# Shaping an antibody against a putative quinol monooxygenase

The target is a putative quinol monooxygenase from Uliginosibacterium. The site is a largely helical surface, bordered by a loop and a strand, and the binder is an antibody Fv.

Target sequence: MSIHVFASVTPKPEHLAAAEAILREAVTHSRKEPGCLRYDLFRTVQGEPGFQFFETYTDQAALAAHAQSAHFQTLKEQITPLLARPLAISITTAVDVAV

Starting design: VH: EVQLQESGPSLVKPSQTLSLTCSVTGDDITSIRWSWIRKFPGNKLEYMGYIKKSNRTYYHPSLKSRISITRDTSKNQHYLQLSSVTTEDTATYYCANKFLDYWGEGTLVTVSA VL: DIVLTQSPATLSVTPGDSVSLSCRASQSEGFFLHWYQQKSHESPRLLIKYLSLRSSGIPSRFSGSGSGTDFTLSINSVETEDFGMYFCQQSTWWPETFGGGTKLEIK

This is the structural model for those sequences.
């Protein structure tokens, strides 16, 4: 069963550009994972400036492999000092998703 | 399979430096991130820090001024040093990998005059 | 730091009972929530990783669930070897933190 992830990244305002560069690098590496079916990065247009991810993995084990990957650990280490608030991550399964 | 074993003194006097060694054996251990965890009396666990293959370290903020984690890859060992100890540092000390699925046996260190 | 509050502190049960152990996080968590067992005179053992994945060799009577700030470890039909301490742990934010533990003991 596919796993869908929604994540919000809210950097401090002075770190928006640096955060974007880090996040773009993470996109490149994550898309190479065999179990990562989707890894999309979005910019927030309303409310607090920041970024959103929509991700899809083949199953829970694939998501765990992503979480333990060197590039994801590097992302967390680089982004954490730039954040205004902790990463917000929602793990879901589909109820009704268009193809 | 990965096996870890802590070694070092069981008694340390206040104001001294606590020094522990973790010896590691097993397959594919060179890229593993190594960590130290301690368990206080009363069952409180604290993730003290970890070291990466690059020797870059990440420490618990409350320990940052007193902690050092280092490694010797030729001996497959990594080390904990905690300076200026007090009785509040009395705990069982564990080495583990960063993801905490491999743990050493633990060693009780008592800080007492 | 993210505070994890475990309840109850002690849970007394008879072998064969089914039980649930609670872990509440001070901030919304999700996937990066893990569970450990520690028996007397042993090191902690990883039971459940990433919310609901059983670690290698862990019996199917153990399961994890939860969302938001509320997480549960379930043990169906407790066996005598299951008595001991249980800790939740989060790896969402550095420093990684543990709950205070729940002692599962024989009634």
């Amino acid at each position: 069963m596919s796993i869908h992830v929604f994540a919000s990244v809210t950097p401090k305002p002075e770190h928006l550009a640096a955060a974007e560069a880090i996040l773009r690098e993470a996109v490149t590496h994550s898309r190479k994972e065999p179990g990562c079916l989707r890894y999309d990065l979005f910019r927030t247009v309303q409310g607090e400036p920041g970024f959103q991810f929509f991700e899809t993995y083949t199953d829970q084990a694939a998501l765990a492999a992503h979480a333990q990957s060197a590039h994801f650990q590097t992302l967390k280490e680089q982004i954490t000092p730039l954040l205004a608030r902790p990463l917000a991550i929602s793990i879901t399964t589909a109820v009704d998703v268009a193809v | 399979e990965v096996q870890l074993q802590e070694s070092g003194p069981s008694l340390v006097k206040p104001s001294q430096t606590l020094s522990l060694t973790c010896s590691v054996t097993g397959d594919d251990i060179t890229s593993i991130r190594w960590s130290w965890i301690r368990k206080f009396p009363g069952n409180k666990l604290e993730y003290m820090g970890y070291i990466k293959k690059s020797n870059r370290t990440y420490y618990h903020p409350s320990l940052k001024s007193r902690i050092s984690i280092t490694r010797d890859t030729s001996k497959n060992q990594h080390y904990l040093q905690l300076s200026s100890v007090t009785t509040e540092d009395t705990a069982t000390y564990y080495c583990a990998n960063k993801f905490l699925d491999y743990w050493g046996e633990g060693t009780l260190v008592t800080v007492s005059a | 730091d993210i505070v994890l509050t475990q309840s109850p502190a002690t849970l007394s049960v008879t072998p064969g009972d089914s039980v649930s152990l609670s872990c509440r996080a001070s901030q919304s968590e999700g996937f990066f929530l893990h569970w450990y067992q520690q028996k007397s005179h042993e090191s902690p053992r990883l039971l459940i990783k990433y919310l609901s994945l059983r670690s290698s060799g862990i019996p199917s009577r153990f399961s994890g669930s939860g969302s938001g700030t509320d997480f549960t470890l379930s043990i169906n039909s407790v066996e005598t070897e299951d008595f001991g301490m249980y800790f939740c742990q989060q790896s969402t934010w550095w420093p990684e933190t543990f709950g205070g533990g729940t002692k599962l003991e024989i009634k």

Nothing here is measured in a laboratory: structures and outcomes alike come from computation. Numbering is sequential along each chain. Binder residues carry VH or VL, and all others belong to the target.

## The rims around CDR-H2 and CDR-L2

What does VH Y50A/Y58R with VL Y50K/L53E do to the starting design?

The modelled interaction gets much weaker, and the variant cannot be placed reliably. Both VH tyrosines originally hydrogen-bond to target Glu77. At the other rim, VL Tyr50 lies against Ala64, Ala67 and Gln68, and VL Leu53 against Gln60. Losing three rings at once is a plausible cause, though no substitution can be singled out.

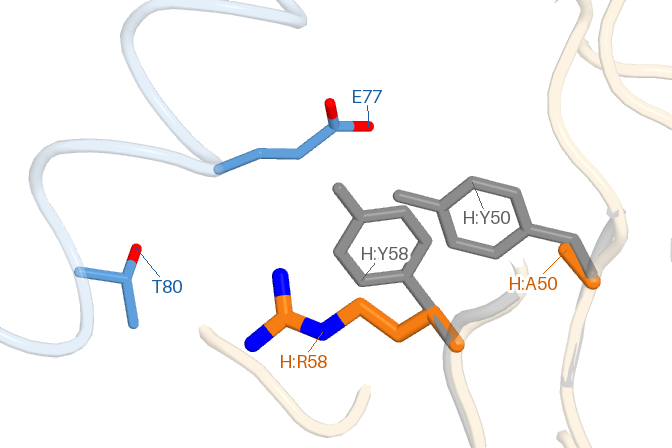
VH Y50A/Y58R is overlaid on the earlier pose near target Glu77 and Thr80, with old side chains gray, new ones orange and target residues blue. In every panel, a dashed line is a polar contact in that particular model; only those that persist from model to model count as bonds in the text.

How does VH R33W/K52R fare?

It is a better predicted binder and becomes the running best. In CDR-H1, VH Trp33 keeps the arginine's contact with Gln73 and also covers Ala70. In CDR-H2, VH Arg52 preserves the lysine's salt bridge to Glu77 and adds a hydrogen bond to Thr74. A broad ring suits a small alanine, and arginine can reach two polar partners, so either change may contribute.

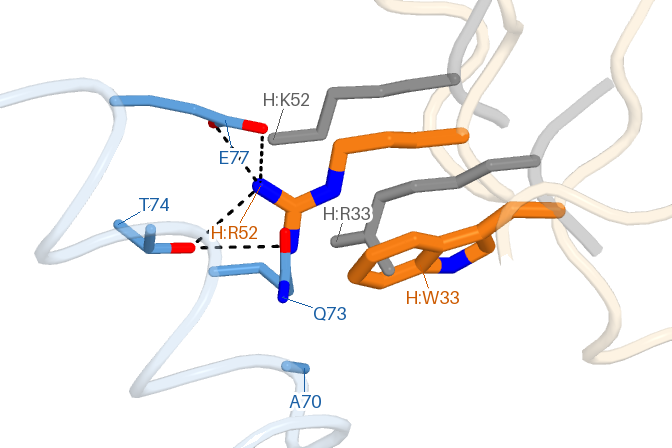
VH R33W/K52R is shown with target Ala70, Gln73, Thr74 and Glu77.

## The helical face

What follows from VH R52Y/Y58S/F99W with VL F32L?

Predicted binding falls sharply, leaving no dependable pose. The substitutions remove the charge and a tyrosine that engage Glu77, enlarge the CDR-H3 ring resting on Gln68 and Gln73, and take away the CDR-L1 ring touching Phe72 and Ile89. Both polar pairing and fit may suffer.

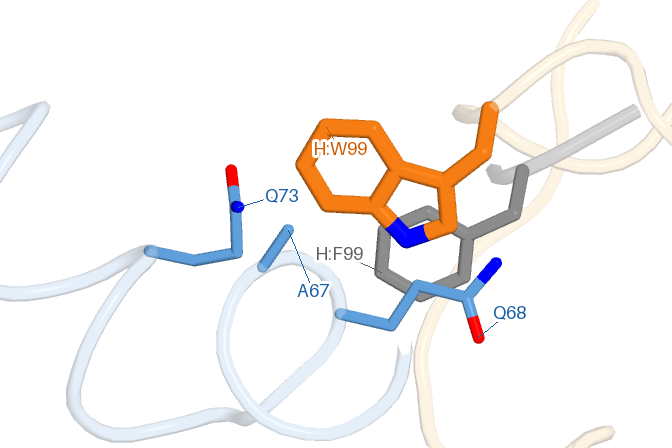
VH F99W is shown beside target Ala67, Gln68 and Gln73.

And VH R52V/Y58I/F99W with VL Y50W?

This is a far poorer predicted binder, with uncertain placement. Valine and isoleucine side chains cannot supply the salt bridge and hydrogen bonds that VH Arg52 and VH Tyr58 make around Glu77. The two tryptophans may also crowd the surface near Gln68, where smaller rings already fit.

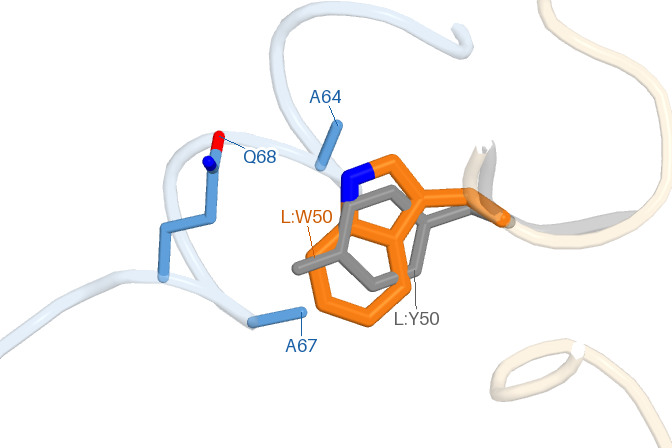
VL Y50W appears with target Ala64, Ala67 and Gln68.

What is the effect of VH Y50R/Y58E with VL F32S/S52D?

The set is predicted to be strongly deleterious, and its new contacts are unresolved. VH Glu58 would bring a negative charge toward Glu77, where tyrosine offers a hydrogen bond. VL Ser32 is probably too small to cover Phe72 and Ile89, while VL Asp52 replaces the serine bonded to Gln60.

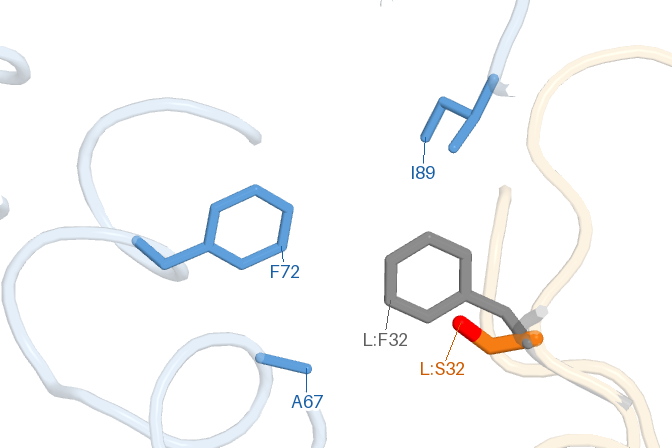
VL F32S is overlaid on the earlier pose near target Ala67, Phe72 and Ile89.

What does VH F99H do alone?

The modelled interaction gets weaker. VH His99 rests on Gln68 and Gln73 just as phenylalanine does, so the contacts do not explain the loss. The smaller, more polar ring may fill this space less well.

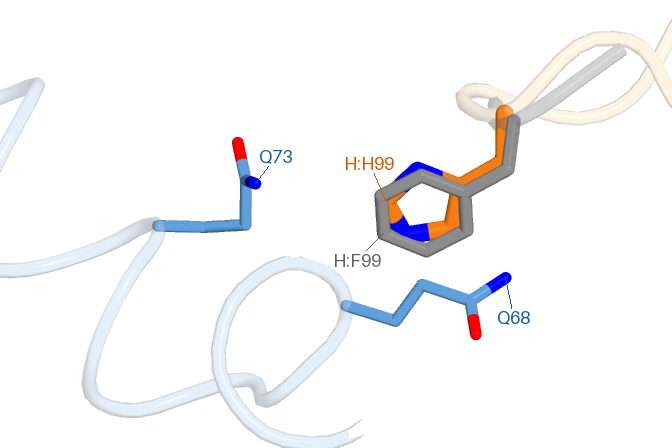
VH F99H is shown against target Gln68 and Gln73.

How about VL Y50F/L53R?

The pair is predicted to be neutral and is not kept. VL Phe50 still covers Ala64, Ala67 and Gln68 but lacks the hydrogen bond that tyrosine makes to Gln68 in the running best. VL Lys49 gains one to that residue, perhaps compensating. VL Arg53 touches Ala61 instead of Gln60. The ring at VL position 50 seems to matter more than its hydroxyl.

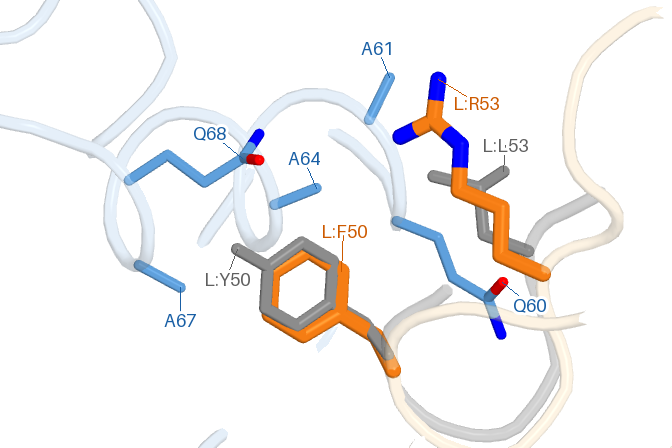
VL Y50F/L53R appears with target Gln60, Ala61, Ala64, Ala67 and Gln68.

What happens with VL F31K/Y50R/S52R/L53Q?

A much poorer predicted binder results, with no trustworthy pose. VL Phe31 ordinarily covers Leu63, Ala67 and Ile91, next to the alanines beneath VL Tyr50. Positive side chains probably suit this nonpolar patch badly. Both partners of Gln60 change too, so the cause may be shared.

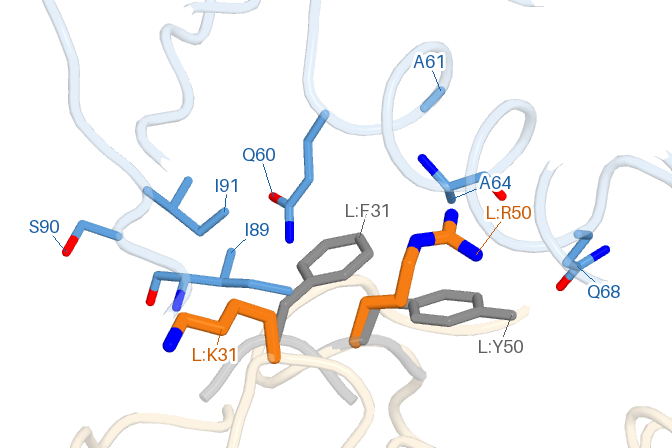
VL F31K/Y50R is overlaid on the earlier pose near target Gln60, Ala64, Gln68, Ile89 and Ile91.

Where does VH Y58D/F99L lead?

It makes the modelled interaction far weaker, and the antibody's position becomes uncertain. Aspartate replaces a hydrogen-bond donor to Glu77 with a like charge, which may repel it. Leucine stays hydrophobic but lacks the flat face that VH Phe99 presents to Gln68 and Gln73.

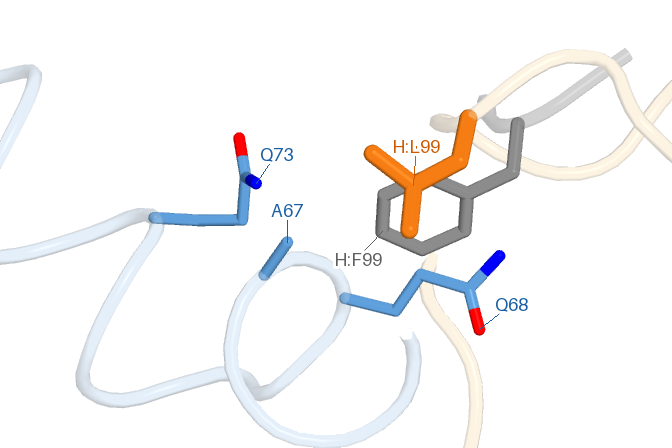
VH F99L is shown with target Ala67, Gln68 and Gln73.

## The strand edge and the neighbouring helices

What does VL T92F change?

It is predicted to be beneficial and joins the running best. In CDR-L3, threonine only grazes Lys76, whereas VL Phe92 lies against Lys76, Leu87 and Ile89 and makes a backbone hydrogen bond to Lys76. These gains apparently outweigh two lost contacts, VL Phe32 with Ile89 and VL Trp93 with Thr80. The ring plausibly suits the nonpolar side chains at this edge.

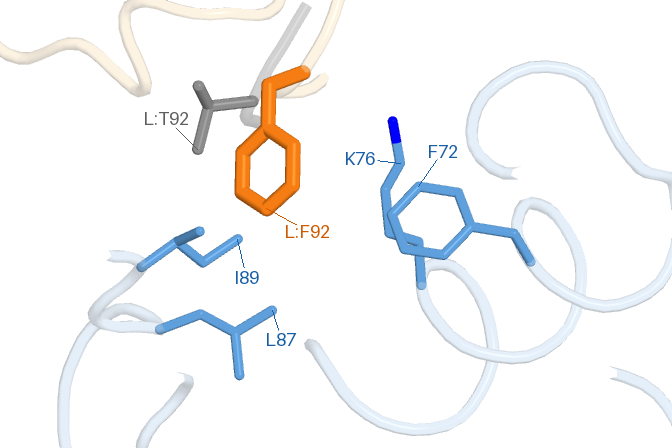
VL T92F appears among target Phe72, Lys76, Leu87 and Ile89.

How does VH Y50F with VL L53I compare?

It is a poorer predicted binder. Without its hydroxyl, VH Phe50 loses the hydrogen bond to Glu77 and has no lasting target contact. VL Ile53 still meets Gln60, and VL Trp93 regains Thr80. The missing bond is the likelier cause, although it is not tested alone.

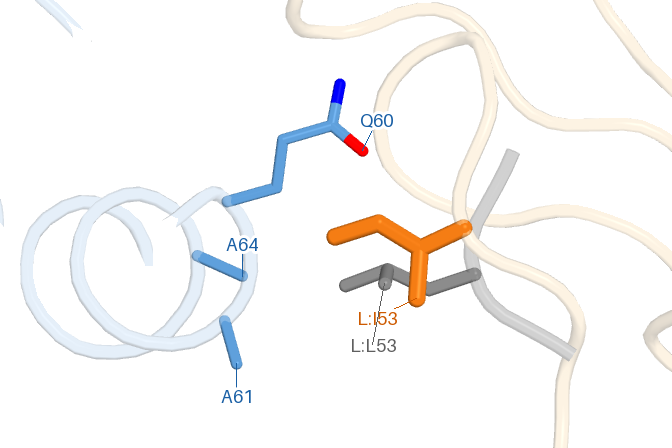
VL L53I is shown near target Gln60, Ala61 and Ala64.

What comes of VL E29G/L51F?

The modelled interaction stays about the same, and the running best stands. VL Gly29 gives up the glutamate's contact with Ile89, while VL Phe51 just brushes Gln60 from a position that had no regular partner. Both positions appear peripheral, unless small effects cancel.

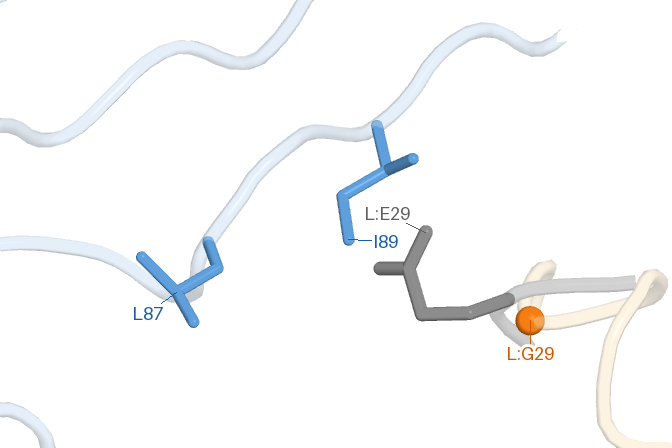
VL E29G is shown beside target Leu87 and Ile89.

What about VH F99I with VL F31L?

This pair is predicted to be highly deleterious and yields no reliable pose. In the running best, VH Phe99 meets Gln68 and Gln73, and VL Phe31 meets Leu63, Ala64 and Ile91. Both replacements are nonpolar, which suggests that at least one position needs a ring's size or shape as well.

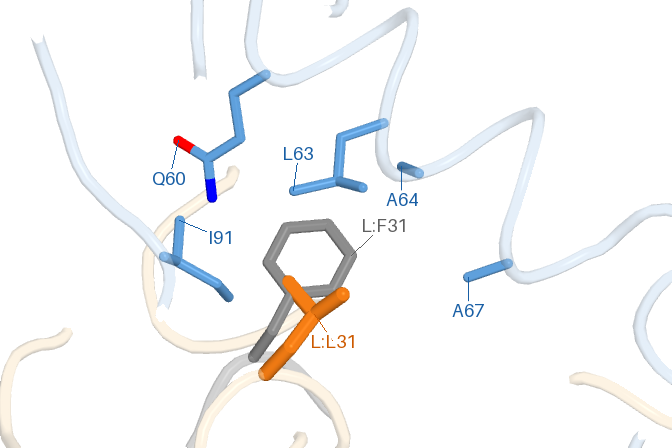
VL F31L appears with target Leu63, Ala64, Ala67 and Ile91.

How does the design respond to VH Y50R with VL F31M/Y50Q/W93S?

Its modelled interaction becomes much weaker, with no clear placement. Four aromatics disappear: VH Tyr50 from Glu77, VL Phe31 and VL Tyr50 from the patch around Ala64, and VL Trp93 from Pro86. Flexible or small replacements probably cannot cover the same surface.

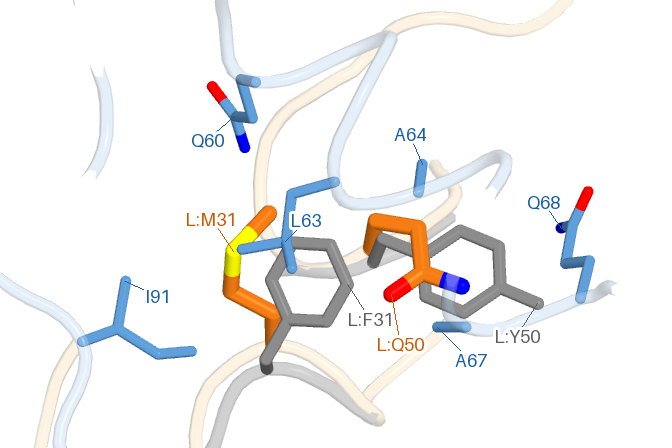
VL F31M/Y50Q is shown with target Leu63, Ala64, Ala67, Gln68 and Ile91.

What results from VH K98R with VL E29V/G30S/S91D?

The variant is a far better predicted binder and becomes the running best. VH Arg98 hydrogen-bonds to Gln73, which lysine scarcely reaches. VL Val29 loses the contact with Ile89, VL Ser30 begins to graze that residue, and VL Asp91 trades a backbone hydrogen bond to Lys76 for a faint touch.

Elsewhere, VH Arg56 gains a salt bridge to Glu77 and VL Phe31 reaches Ile89. Meanwhile VH Tyr50 loses its bond to Glu77, VL Phe32 leaves Ala67, and VL Phe92 stops packing against Lys76. The new arginine contacts may drive the gain, but no single substitution can take the credit.

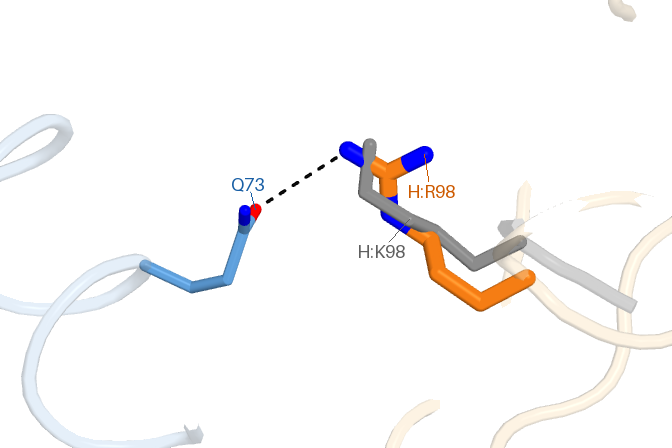
VH K98R is shown with target Gln73.

What does VH Y50R/R52Y/F99S with VL Y50V do?

Predicted binding drops steeply, and no pose is dependable. VH Tyr50 now only skims Gln73, so the other changes look more costly. They remove the bonds from VH Arg52 to Thr74 and Glu77, along with both rings flanking Gln68.

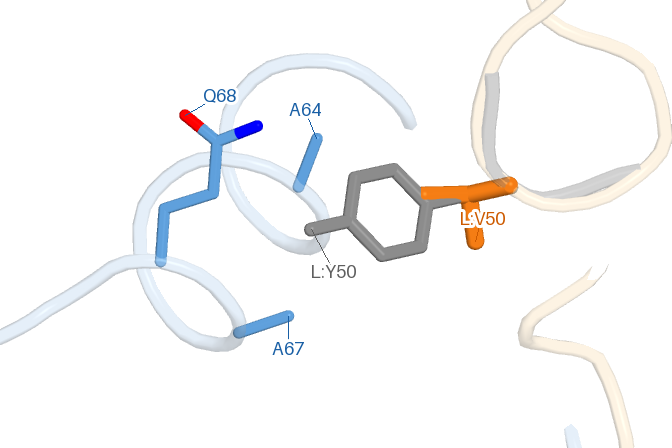
VL Y50V is overlaid on the earlier pose near target Ala64, Ala67 and Gln68.

## The whole interface

Which design comes out best?

It carries VH R33W/K52R/K98R and VL E29V/G30S/S91D/T92F. Its interface is modelled with confidence, and it is a far better predicted binder than the start.

Final design: VH: EVQLQESGPSLVKPSQTLSLTCSVTGDDITSIWWSWIRKFPGNKLEYMGYIRKSNRTYYHPSLKSRISITRDTSKNQHYLQLSSVTTEDTATYYCANRFLDYWGEGTLVTVSA VL: DIVLTQSPATLSVTPGDSVSLSCRASQSVSFFLHWYQQKSHESPRLLIKYLSLRSSGIPSRFSGSGSGTDFTLSINSVETEDFGMYFCQQDFWWPETFGGGTKLEIK

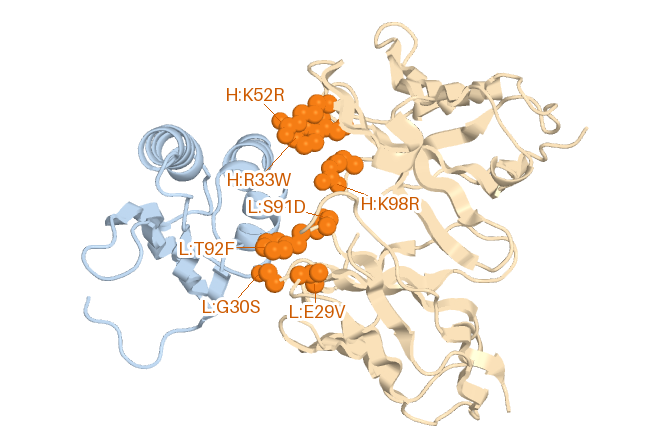
The final complex shows the target in pale blue and the binder in pale orange, with side chains that differ from the start as orange spheres.

What does this target want from a binder?

The predictions favor hydrogen-bond donors and positive charge around target Gln73, Thr74 and Glu77, supplied by VH Arg52, VH Arg56, VH Tyr58 and VH Arg98.

Across the helical face they favor rings: VH Trp33 over Ala70, VH Phe99 against Gln68 and Gln73, VL Phe32 on Phe72, and tyrosine or phenylalanine at VL position 50 over Ala64 and Ala67. Toward the loop and strand, they favor VL Phe31 spanning Leu63, Ile89 and Ile91, VL Trp93 on Pro86, and VL Phe92 with its backbone bond to Lys76. VL positions 29, 51 and 53 appear more tolerant.

They disfavor histidine at VH position 99, as well as combinations that strip donors from Glu77, place acids beside it, or exchange several interface rings for small, aliphatic or charged side chains.